Biochemist: An exposed isoleucine on a strand of mouse Muellerian-inhibiting factor lies where the heavy and light chains of this antibody Fv meet.

The target sequence is: SAGTGTDGPCALRELSVDLRAERSVLIPETYQANNCQGACAWPQSDRNPRYGNHVVLLLKMQARGAALGRLPCCVPTAYAGKLLISLSEERISAHHVPNMVATECGCV

The starting design is: VH: EVQLVQSGAEVKKPGSSVKVSCKASGYTFSDSIISWVRQAPGQGLEWMGEILIKFRIAYYAQKFQGRVTITADESTSTAYMELSSLRSEDTAVYYCARGLDGEIFQFHYWGQGTLVTVSS VL: NFMLTQPHSVSESPGKTVTISCTRSSGSSGFLLFQWYQQRPGSAPTTVIYRNSKRLSGVPDRFSGSIDSSSNSASLTISGLKTEDEADYYCQSFDISLLSVVFGGGTKLTVL

How do they fit together?

Structural biologist: The structures and binding effects are all computed estimates that only experiments could confirm. Numbering runs sequentially along each chain, not by an antibody scheme; antibody residues are marked heavy or light, and the rest are the target's. That isoleucine is Ile92, which makes a backbone hydrogen bond with heavy Ile104. Leu26, Leu83 and Ile85 offer more nonpolar surface, while Glu90 and Arg91 add charge.

Biochemist: The first variant is heavy G102F + light F31Q + light R51H. The glycine grazes Ile92 through Ala94, the phenylalanine touches Leu26 and Leu87, and the arginine meets Glu90 and Arg91. What happens?

Structural biologist: It ranks about the same, so the starting design stays. Heavy Phe102 makes a backbone hydrogen bond with Ala94, and light His51 bonds to the Glu90 backbone. Light Gln31 gives up nonpolar packing, perhaps cancelling those gains.

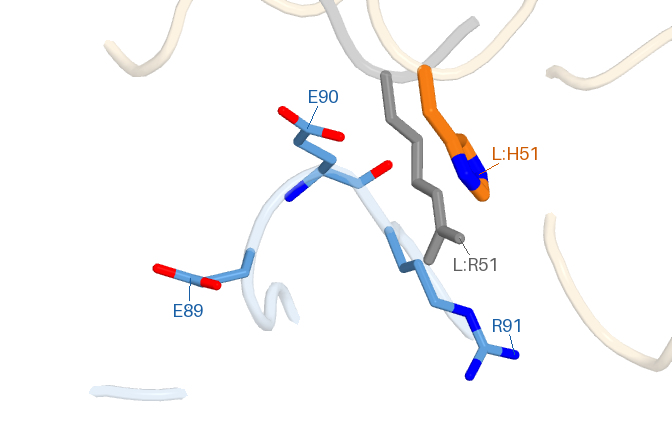
Light R51H near Glu89, Glu90 and Arg91, with the old side chain gray, the new one orange and target residues blue. The close-ups each come from a single predicted structure, whose polar contacts are dashed; the discussion ignores those that don't recur across predictions.

Biochemist: What about heavy F55N + light L99W? The phenylalanine covers Leu83, Ala94 and His95, and the leucine touches Ile27 and Ile85.

Structural biologist: The ranking hardly moves, and neither is kept. Heavy Asn55 touches only His96, while light Trp99 reaches Leu83 and Ile85, possibly making up for the lost ring.

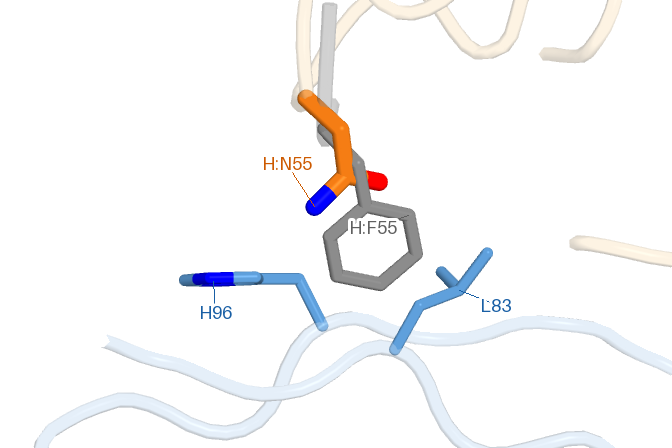
Heavy F55N near Leu83 and His96, with the old binder laid onto the new pose.

Biochemist: Next is heavy F55Y + heavy I104L + light G30R. The phenylalanine sits as before, the CDR-H3 isoleucine touches Ile85 and Ile92, and the CDR-L1 glycine has no lasting contact.

Structural biologist: This ranks slightly better and becomes the best design so far. Heavy Leu104 keeps the backbone bond and extends its packing to Ser93 and Ala94. Heavy Tyr55 retains only Leu83, and light Arg30 brushes Arg23, Val25 and Leu26. Broader coverage of the strand may help, though no substitution is isolated.

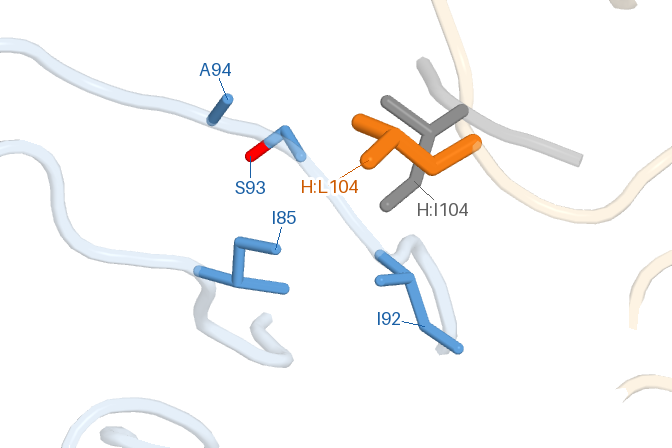
Heavy I104L beside Ile85, Ile92, Ser93 and Ala94.

Biochemist: On that background, heavy I34M + heavy I57V + light L99M? Heavy Ile34 is off the interface, heavy Ile57 skims Leu83, and light Leu99 touches Ile27.

Structural biologist: It is a slightly better predicted binder, and all three carry forward. Heavy Val57 settles against Leu83 and light Met99 against Ile85, while heavy Met34 makes no contact. The nonpolar strand surface may be fitted more snugly.

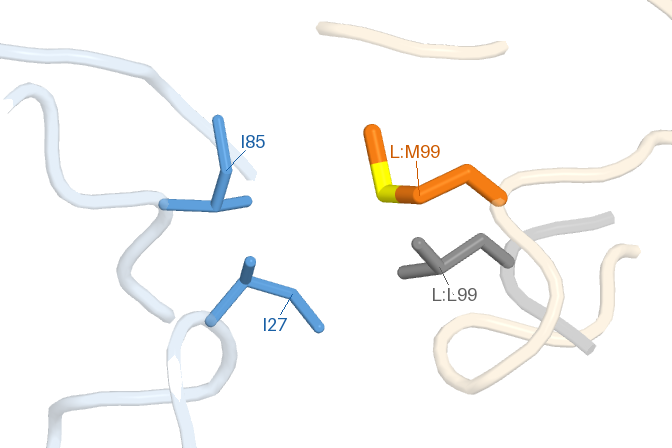
Light L99M with Ile27 and Ile85.

Biochemist: Consider heavy V57I + light F31V + light L98N. The valine touches Leu83, the phenylalanine Leu26 and Leu87, and the leucine nothing consistently.

Structural biologist: It ranks level and is set aside. Heavy Ile57 and light Val31 keep the same partners, and light Asn98 stays clear, suggesting that light position 31 can manage without a ring.

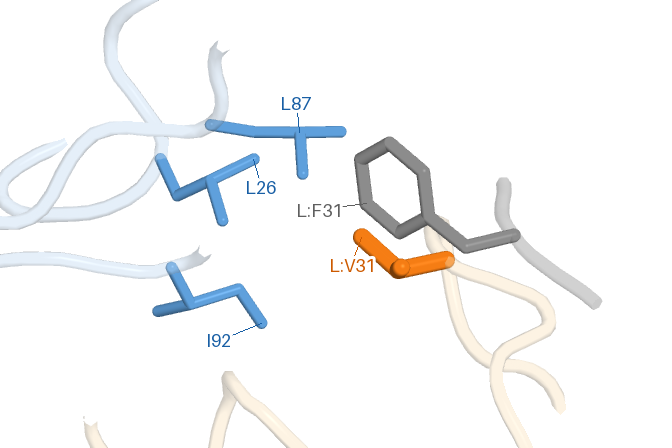
Light F31V with Leu26, Leu87 and Ile92.

Biochemist: And heavy V57I + heavy G102L, where the valine rests on Leu83 and the glycine grazes Ile92 and Ser93?

Structural biologist: That ranks slightly worse. Heavy Ile57 keeps Leu83 and heavy Leu102 gains a backbone bond to Ala94, but heavy Tyr55 leaves Ala94 and His95, and light Phe31 leaves Leu26. The lost packing may outweigh the bond.

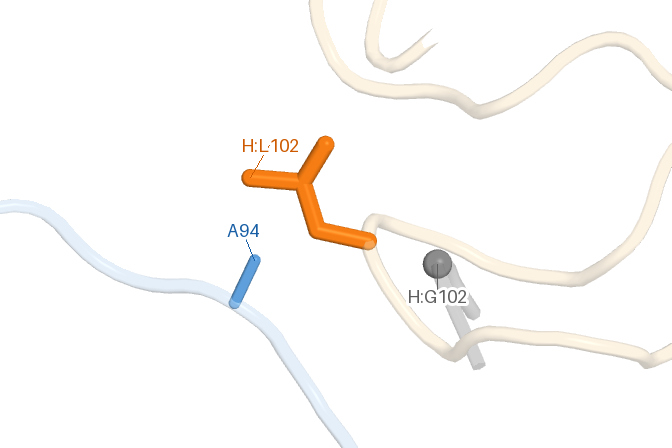
Heavy G102L beside Ala94.

Biochemist: How does heavy A58L + light F94V fare? The alanine has no target partner, and the CDR-L3 phenylalanine lies against Ile92.

Structural biologist: It ranks slightly better, and both are adopted. Light Val94 still touches Ile92, now joined by heavy Phe105, and light Arg30 bonds to the Val25 backbone. Heavy Leu58 makes no contact. The smaller valine may leave room for its neighbours, but either substitution could be responsible.

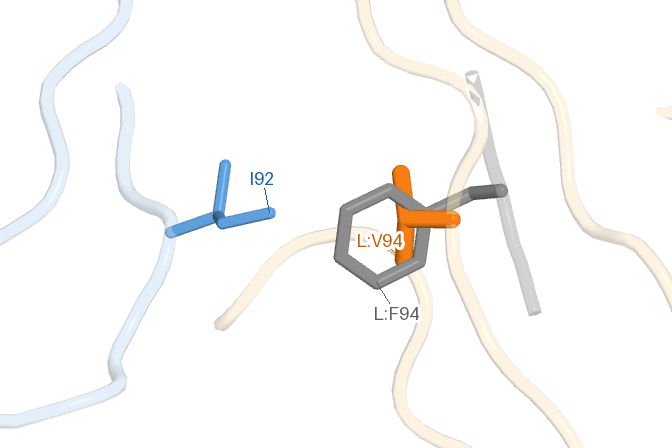
Light F94V beside Ile92.

Biochemist: Then heavy Y55F + heavy V57I + light F31V. The tyrosine now touches Leu83, Ala94 and His96, the valine skims Leu83, and the phenylalanine spans Leu26, Leu87 and Ile92.

Structural biologist: Predicted binding is essentially unchanged, so nothing is kept. Heavy Ile57 meets Leu83 and light Arg30 gains a salt bridge to Glu29, but heavy Phe55 lacks the His96 contact, light Val31 holds only Leu26, and heavy Phe105 leaves Ile92. It looks like an even trade.

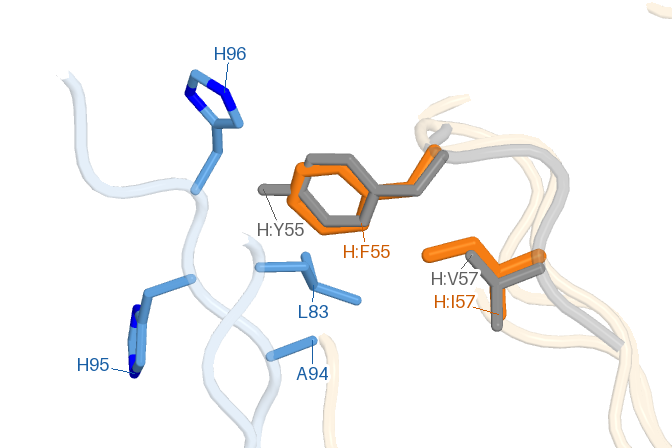
Heavy Y55F + heavy V57I with Leu83, Ala94, His95 and His96.

Biochemist: What of heavy D101E + light L33I + light L98R? The aspartate brushes Arg91, light Leu33 touches Glu90 and Ile92, and light Leu98 has no partner.

Structural biologist: It ties with the best design so far, which stays. Each new residue repeats its predecessor's contacts or lack of them, which probably explains the tie.

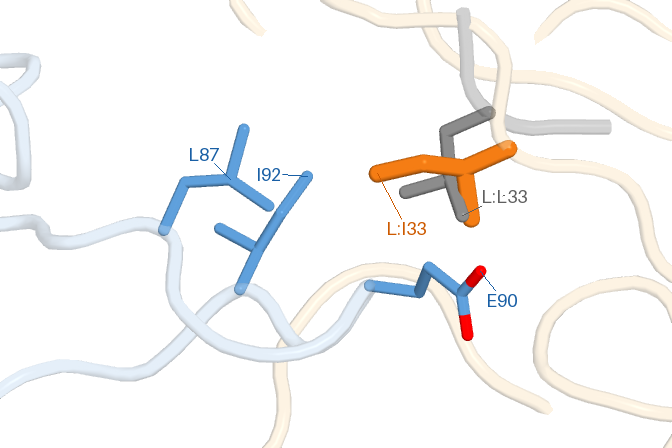
Light L33I with Leu87, Glu90 and Ile92.

Biochemist: Take heavy I33T + light F31S + light L33I. The isoleucine is out of contact, the phenylalanine spans Leu26, Leu87 and Ile92, and the leucine meets Glu90 and Ile92.

Structural biologist: This is a poorer predicted binder. Light Ile33 adds Leu87, but neither heavy Thr33 nor light Ser31 engages the target. Since valine is tolerated at light position 31, serine is probably too small and polar for that patch, although the threonine could contribute.

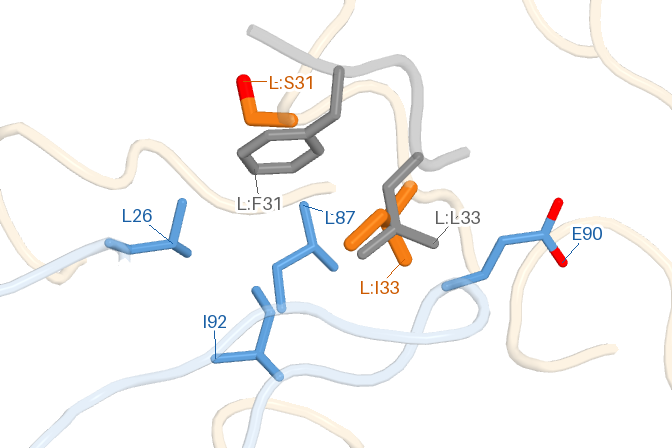
Light L33I + light F31S with Leu26, Leu87, Glu90 and Ile92.

Biochemist: Now heavy Y55F + heavy L58T + light F31V. The tyrosine touches Leu83, Ala94 and His96, the leucine nothing, and the phenylalanine that same patch.

Structural biologist: It ranks better and becomes the best design so far. Heavy Phe55 adds His95, light Val31 keeps Leu26, and light Arg30 gains the Glu29 salt bridge and a bond to the Leu26 backbone. The earlier variant with heavy V57I in place of heavy L58T only tied, which points to those CDR-H2 positions. Heavy Thr58 has no target contact, so any effect is presumably indirect.

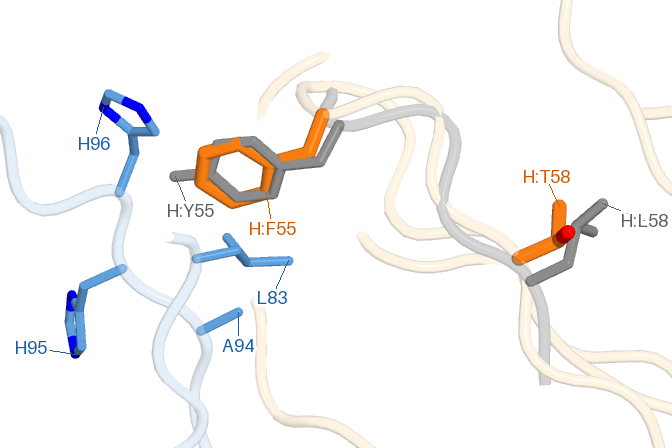
Heavy Y55F + heavy L58T with Leu83, Ala94, His95 and His96.

Biochemist: From there, heavy L104V + light R30M + light V94L? The leucine lines Ile92 through Ala94, the arginine holds Val25, Leu26 and Glu29, and the valine touches Ile92.

Structural biologist: The variant ranks worse. Light Met30 loses hold of the loop, heavy Val104 keeps its backbone bond but misses Ala94, and light Leu94 only grazes Ile92. Methionine cannot replace arginine's polar bonds, though thinner strand packing may matter too.

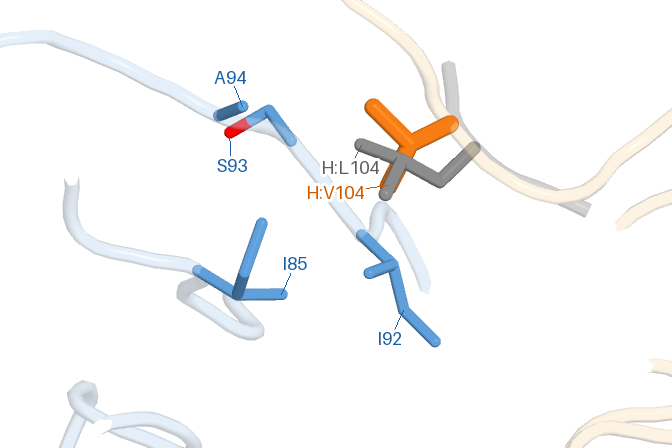
Heavy L104V with Ile85, Ile92, Ser93 and Ala94.

Biochemist: What about heavy L52R + light R30W + light L33Y? Heavy Leu52 skims Leu83 and Ala94, the arginine holds that loop, and light Leu33 meets Glu90 and Ile92.

Structural biologist: It ranks far worse. The prediction finds no reliable placement, so contacts cannot explain it. A charge beside nonpolar surface and crowding by large rings are only guesses.

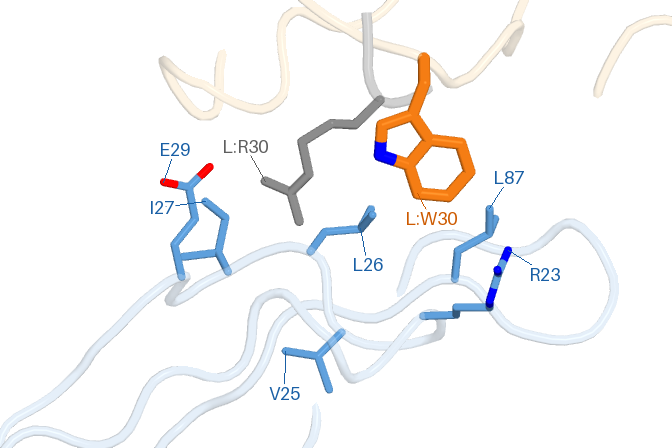
Light R30W with Arg23, Val25, Leu26, Ile27, Glu29 and Leu87.

Biochemist: Next, heavy I33T + heavy F55Y + light L33I. The isoleucine has no partner, the phenylalanine covers Leu83 and Ala94 through His96, and the leucine touches Glu90 and Ile92.

Structural biologist: It ranks about equal and is not adopted. Those contacts persist, and heavy Tyr55 bonds to the His96 backbone, perhaps offset by light Arg30 losing its Leu26 bond. Heavy Thr33 appears tolerated, strengthening the case against the earlier light Ser31.

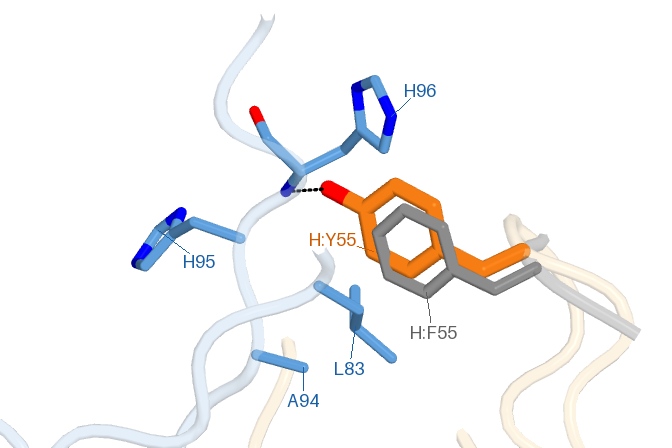
Heavy F55Y with Leu83, Ala94, His95 and His96.

Biochemist: And heavy F55Y + heavy D101Q + light L33I? The aspartate has a backbone hydrogen bond to Arg91, and the others start as before.

Structural biologist: Another tie in the ranking, so nothing changes. Heavy Tyr55 again bonds to His96, while light Arg30 loses its salt bridge. Heavy Gln101 preserves the Arg91 bond, so a negative charge seems unnecessary there.

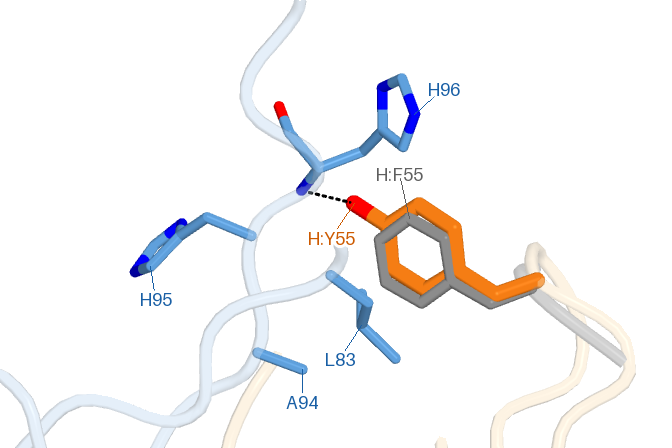
Heavy F55Y beside Leu83 and Ala94 through His96.

Biochemist: What does heavy F55Y + light L33I do alone, from those same contacts?

Structural biologist: It too ranks about the same and is left behind. Light Ile33 keeps Glu90 and Ile92, and heavy Tyr55 exchanges Ala94 packing for the His96 bond, apparently with no net benefit.

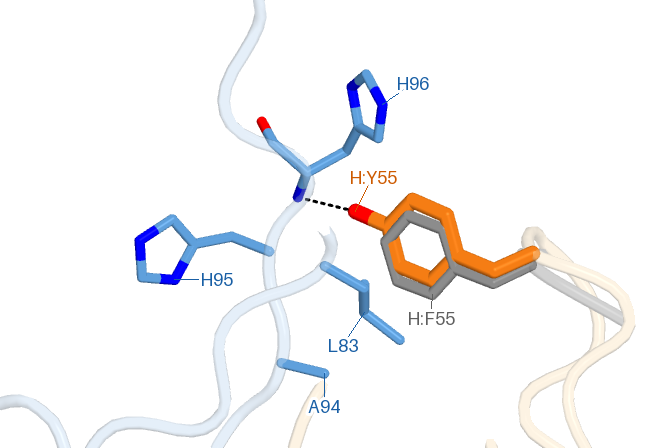
Heavy F55Y near Leu83, Ala94, His95 and His96.

Biochemist: Consider light L33W + light R51F + light I96V. The leucine touches Glu90 and Ile92, the arginine Glu90 and the like-charged Arg91, and the isoleucine Leu26.

Structural biologist: The result is a poorer predicted binder. Light Trp33 keeps only Ile92, light Phe51 shifts to Leu87, Glu89 and Glu90, and light Val96 adds Ile27. Light Arg30 and light Val31 both lose packing against Leu26, so the added bulk may displace CDR-L1, outweighing any relief of repulsion.

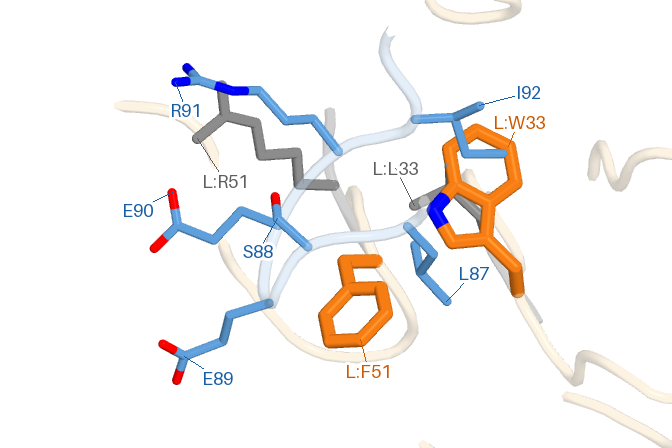
Light R51F + light L33W with Leu87 through Ile92.

Biochemist: How about light R30L + light L33F + light M99F? The arginine holds Val25, Leu26 and Glu29, the leucine Glu90 and Ile92, and the methionine Ile85.

Structural biologist: That ranks worse. Light Phe99 adds Ile27, but light Leu30 disengages and light Phe33 loses Glu90. Either the missing polar bonds or the ring at light position 33 could be the cause.

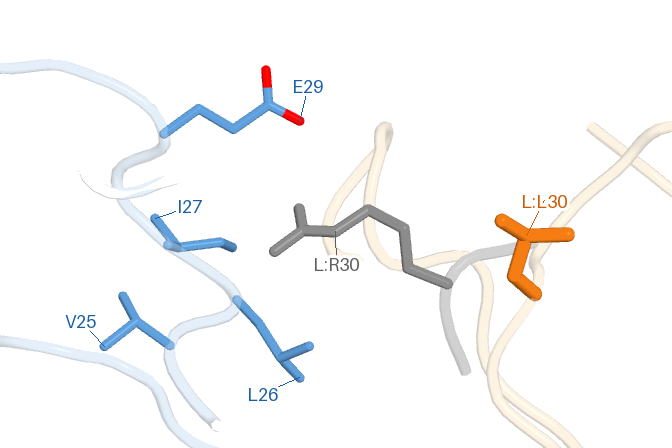
Light R30L with Val25, Leu26, Ile27 and Glu29.

Biochemist: And heavy F55Y + heavy T58L + light L33I? The phenylalanine covers Leu83 and Ala94 through His96, the threonine nothing, and the leucine Glu90 and Ile92.

Structural biologist: It ranks worse. Light Ile33 keeps its partners, heavy Tyr55 retains only Leu83 and His96, and light Arg30 loses its salt bridge. The same variant without heavy T58L tied, which singles out that substitution. Neither residue there touches the target, so threonine may work by shaping CDR-H2.

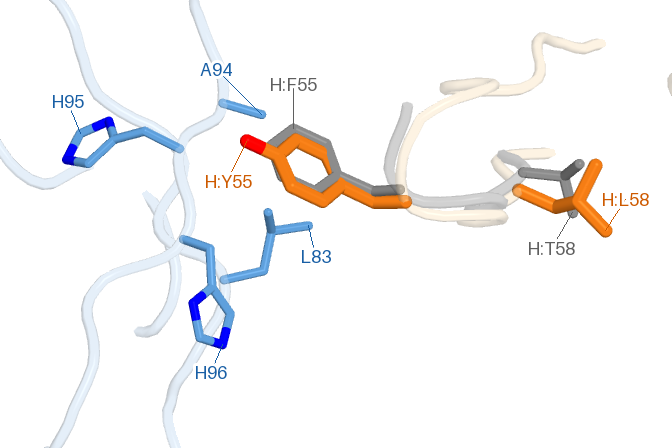
Heavy F55Y + heavy T58L with Leu83, Ala94, His95 and His96.

Biochemist: Which design comes out on top?

Structural biologist: The overall best is: VH: EVQLVQSGAEVKKPGSSVKVSCKASGYTFSDSIMSWVRQAPGQGLEWMGEILIKFRVTYYAQKFQGRVTITADESTSTAYMELSSLRSEDTAVYYCARGLDGELFQFHYWGQGTLVTVSS VL: NFMLTQPHSVSESPGKTVTISCTRSSGSSRVLLFQWYQQRPGSAPTTVIYRNSKRLSGVPDRFSGSIDSSSNSASLTISGLKTEDEADYYCQSVDISLMSVVFGGGTKLTVL

It carries heavy I34M + I57V + A58T + I104L and light G30R + F31V + F94V + L99M. It ranks far better than the start, with moderate confidence in its predicted interface.

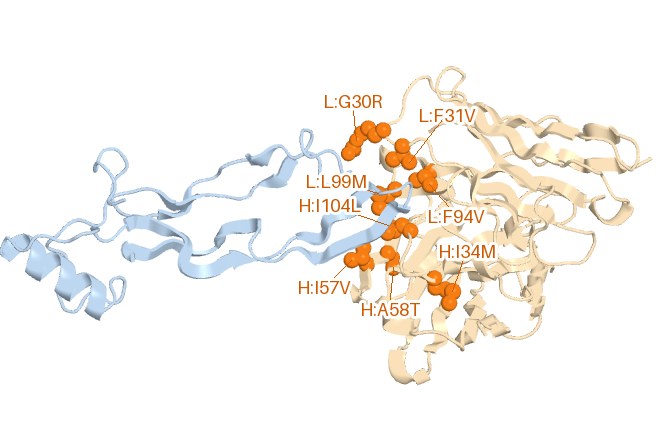
The final complex, with the target pale blue, the binder pale orange and side chains that differ from the start as orange spheres.

Biochemist: So what does this target want from a binder?

Structural biologist: The predictions favor nonpolar packing around Ile92, from heavy Leu104 with its backbone bond, heavy Phe105, light Val94, and leucine or isoleucine at light position 33. They favor phenylalanine or tyrosine at heavy position 55 over Leu83 and the histidines, with heavy Val57 alongside and light Met99 on Ile85. At the Leu26 loop, they prefer light Arg30, for its backbone bonds and Glu29 salt bridge, beside a nonpolar light position 31. Away from the contacts, heavy position 58 does better with threonine than leucine.

They disfavor variants with serine at light position 31, nonpolar replacements for light Arg30, or rings at light position 33, though each came with other substitutions. An extra hydrogen bond brings little predicted benefit when other contacts are lost along the way.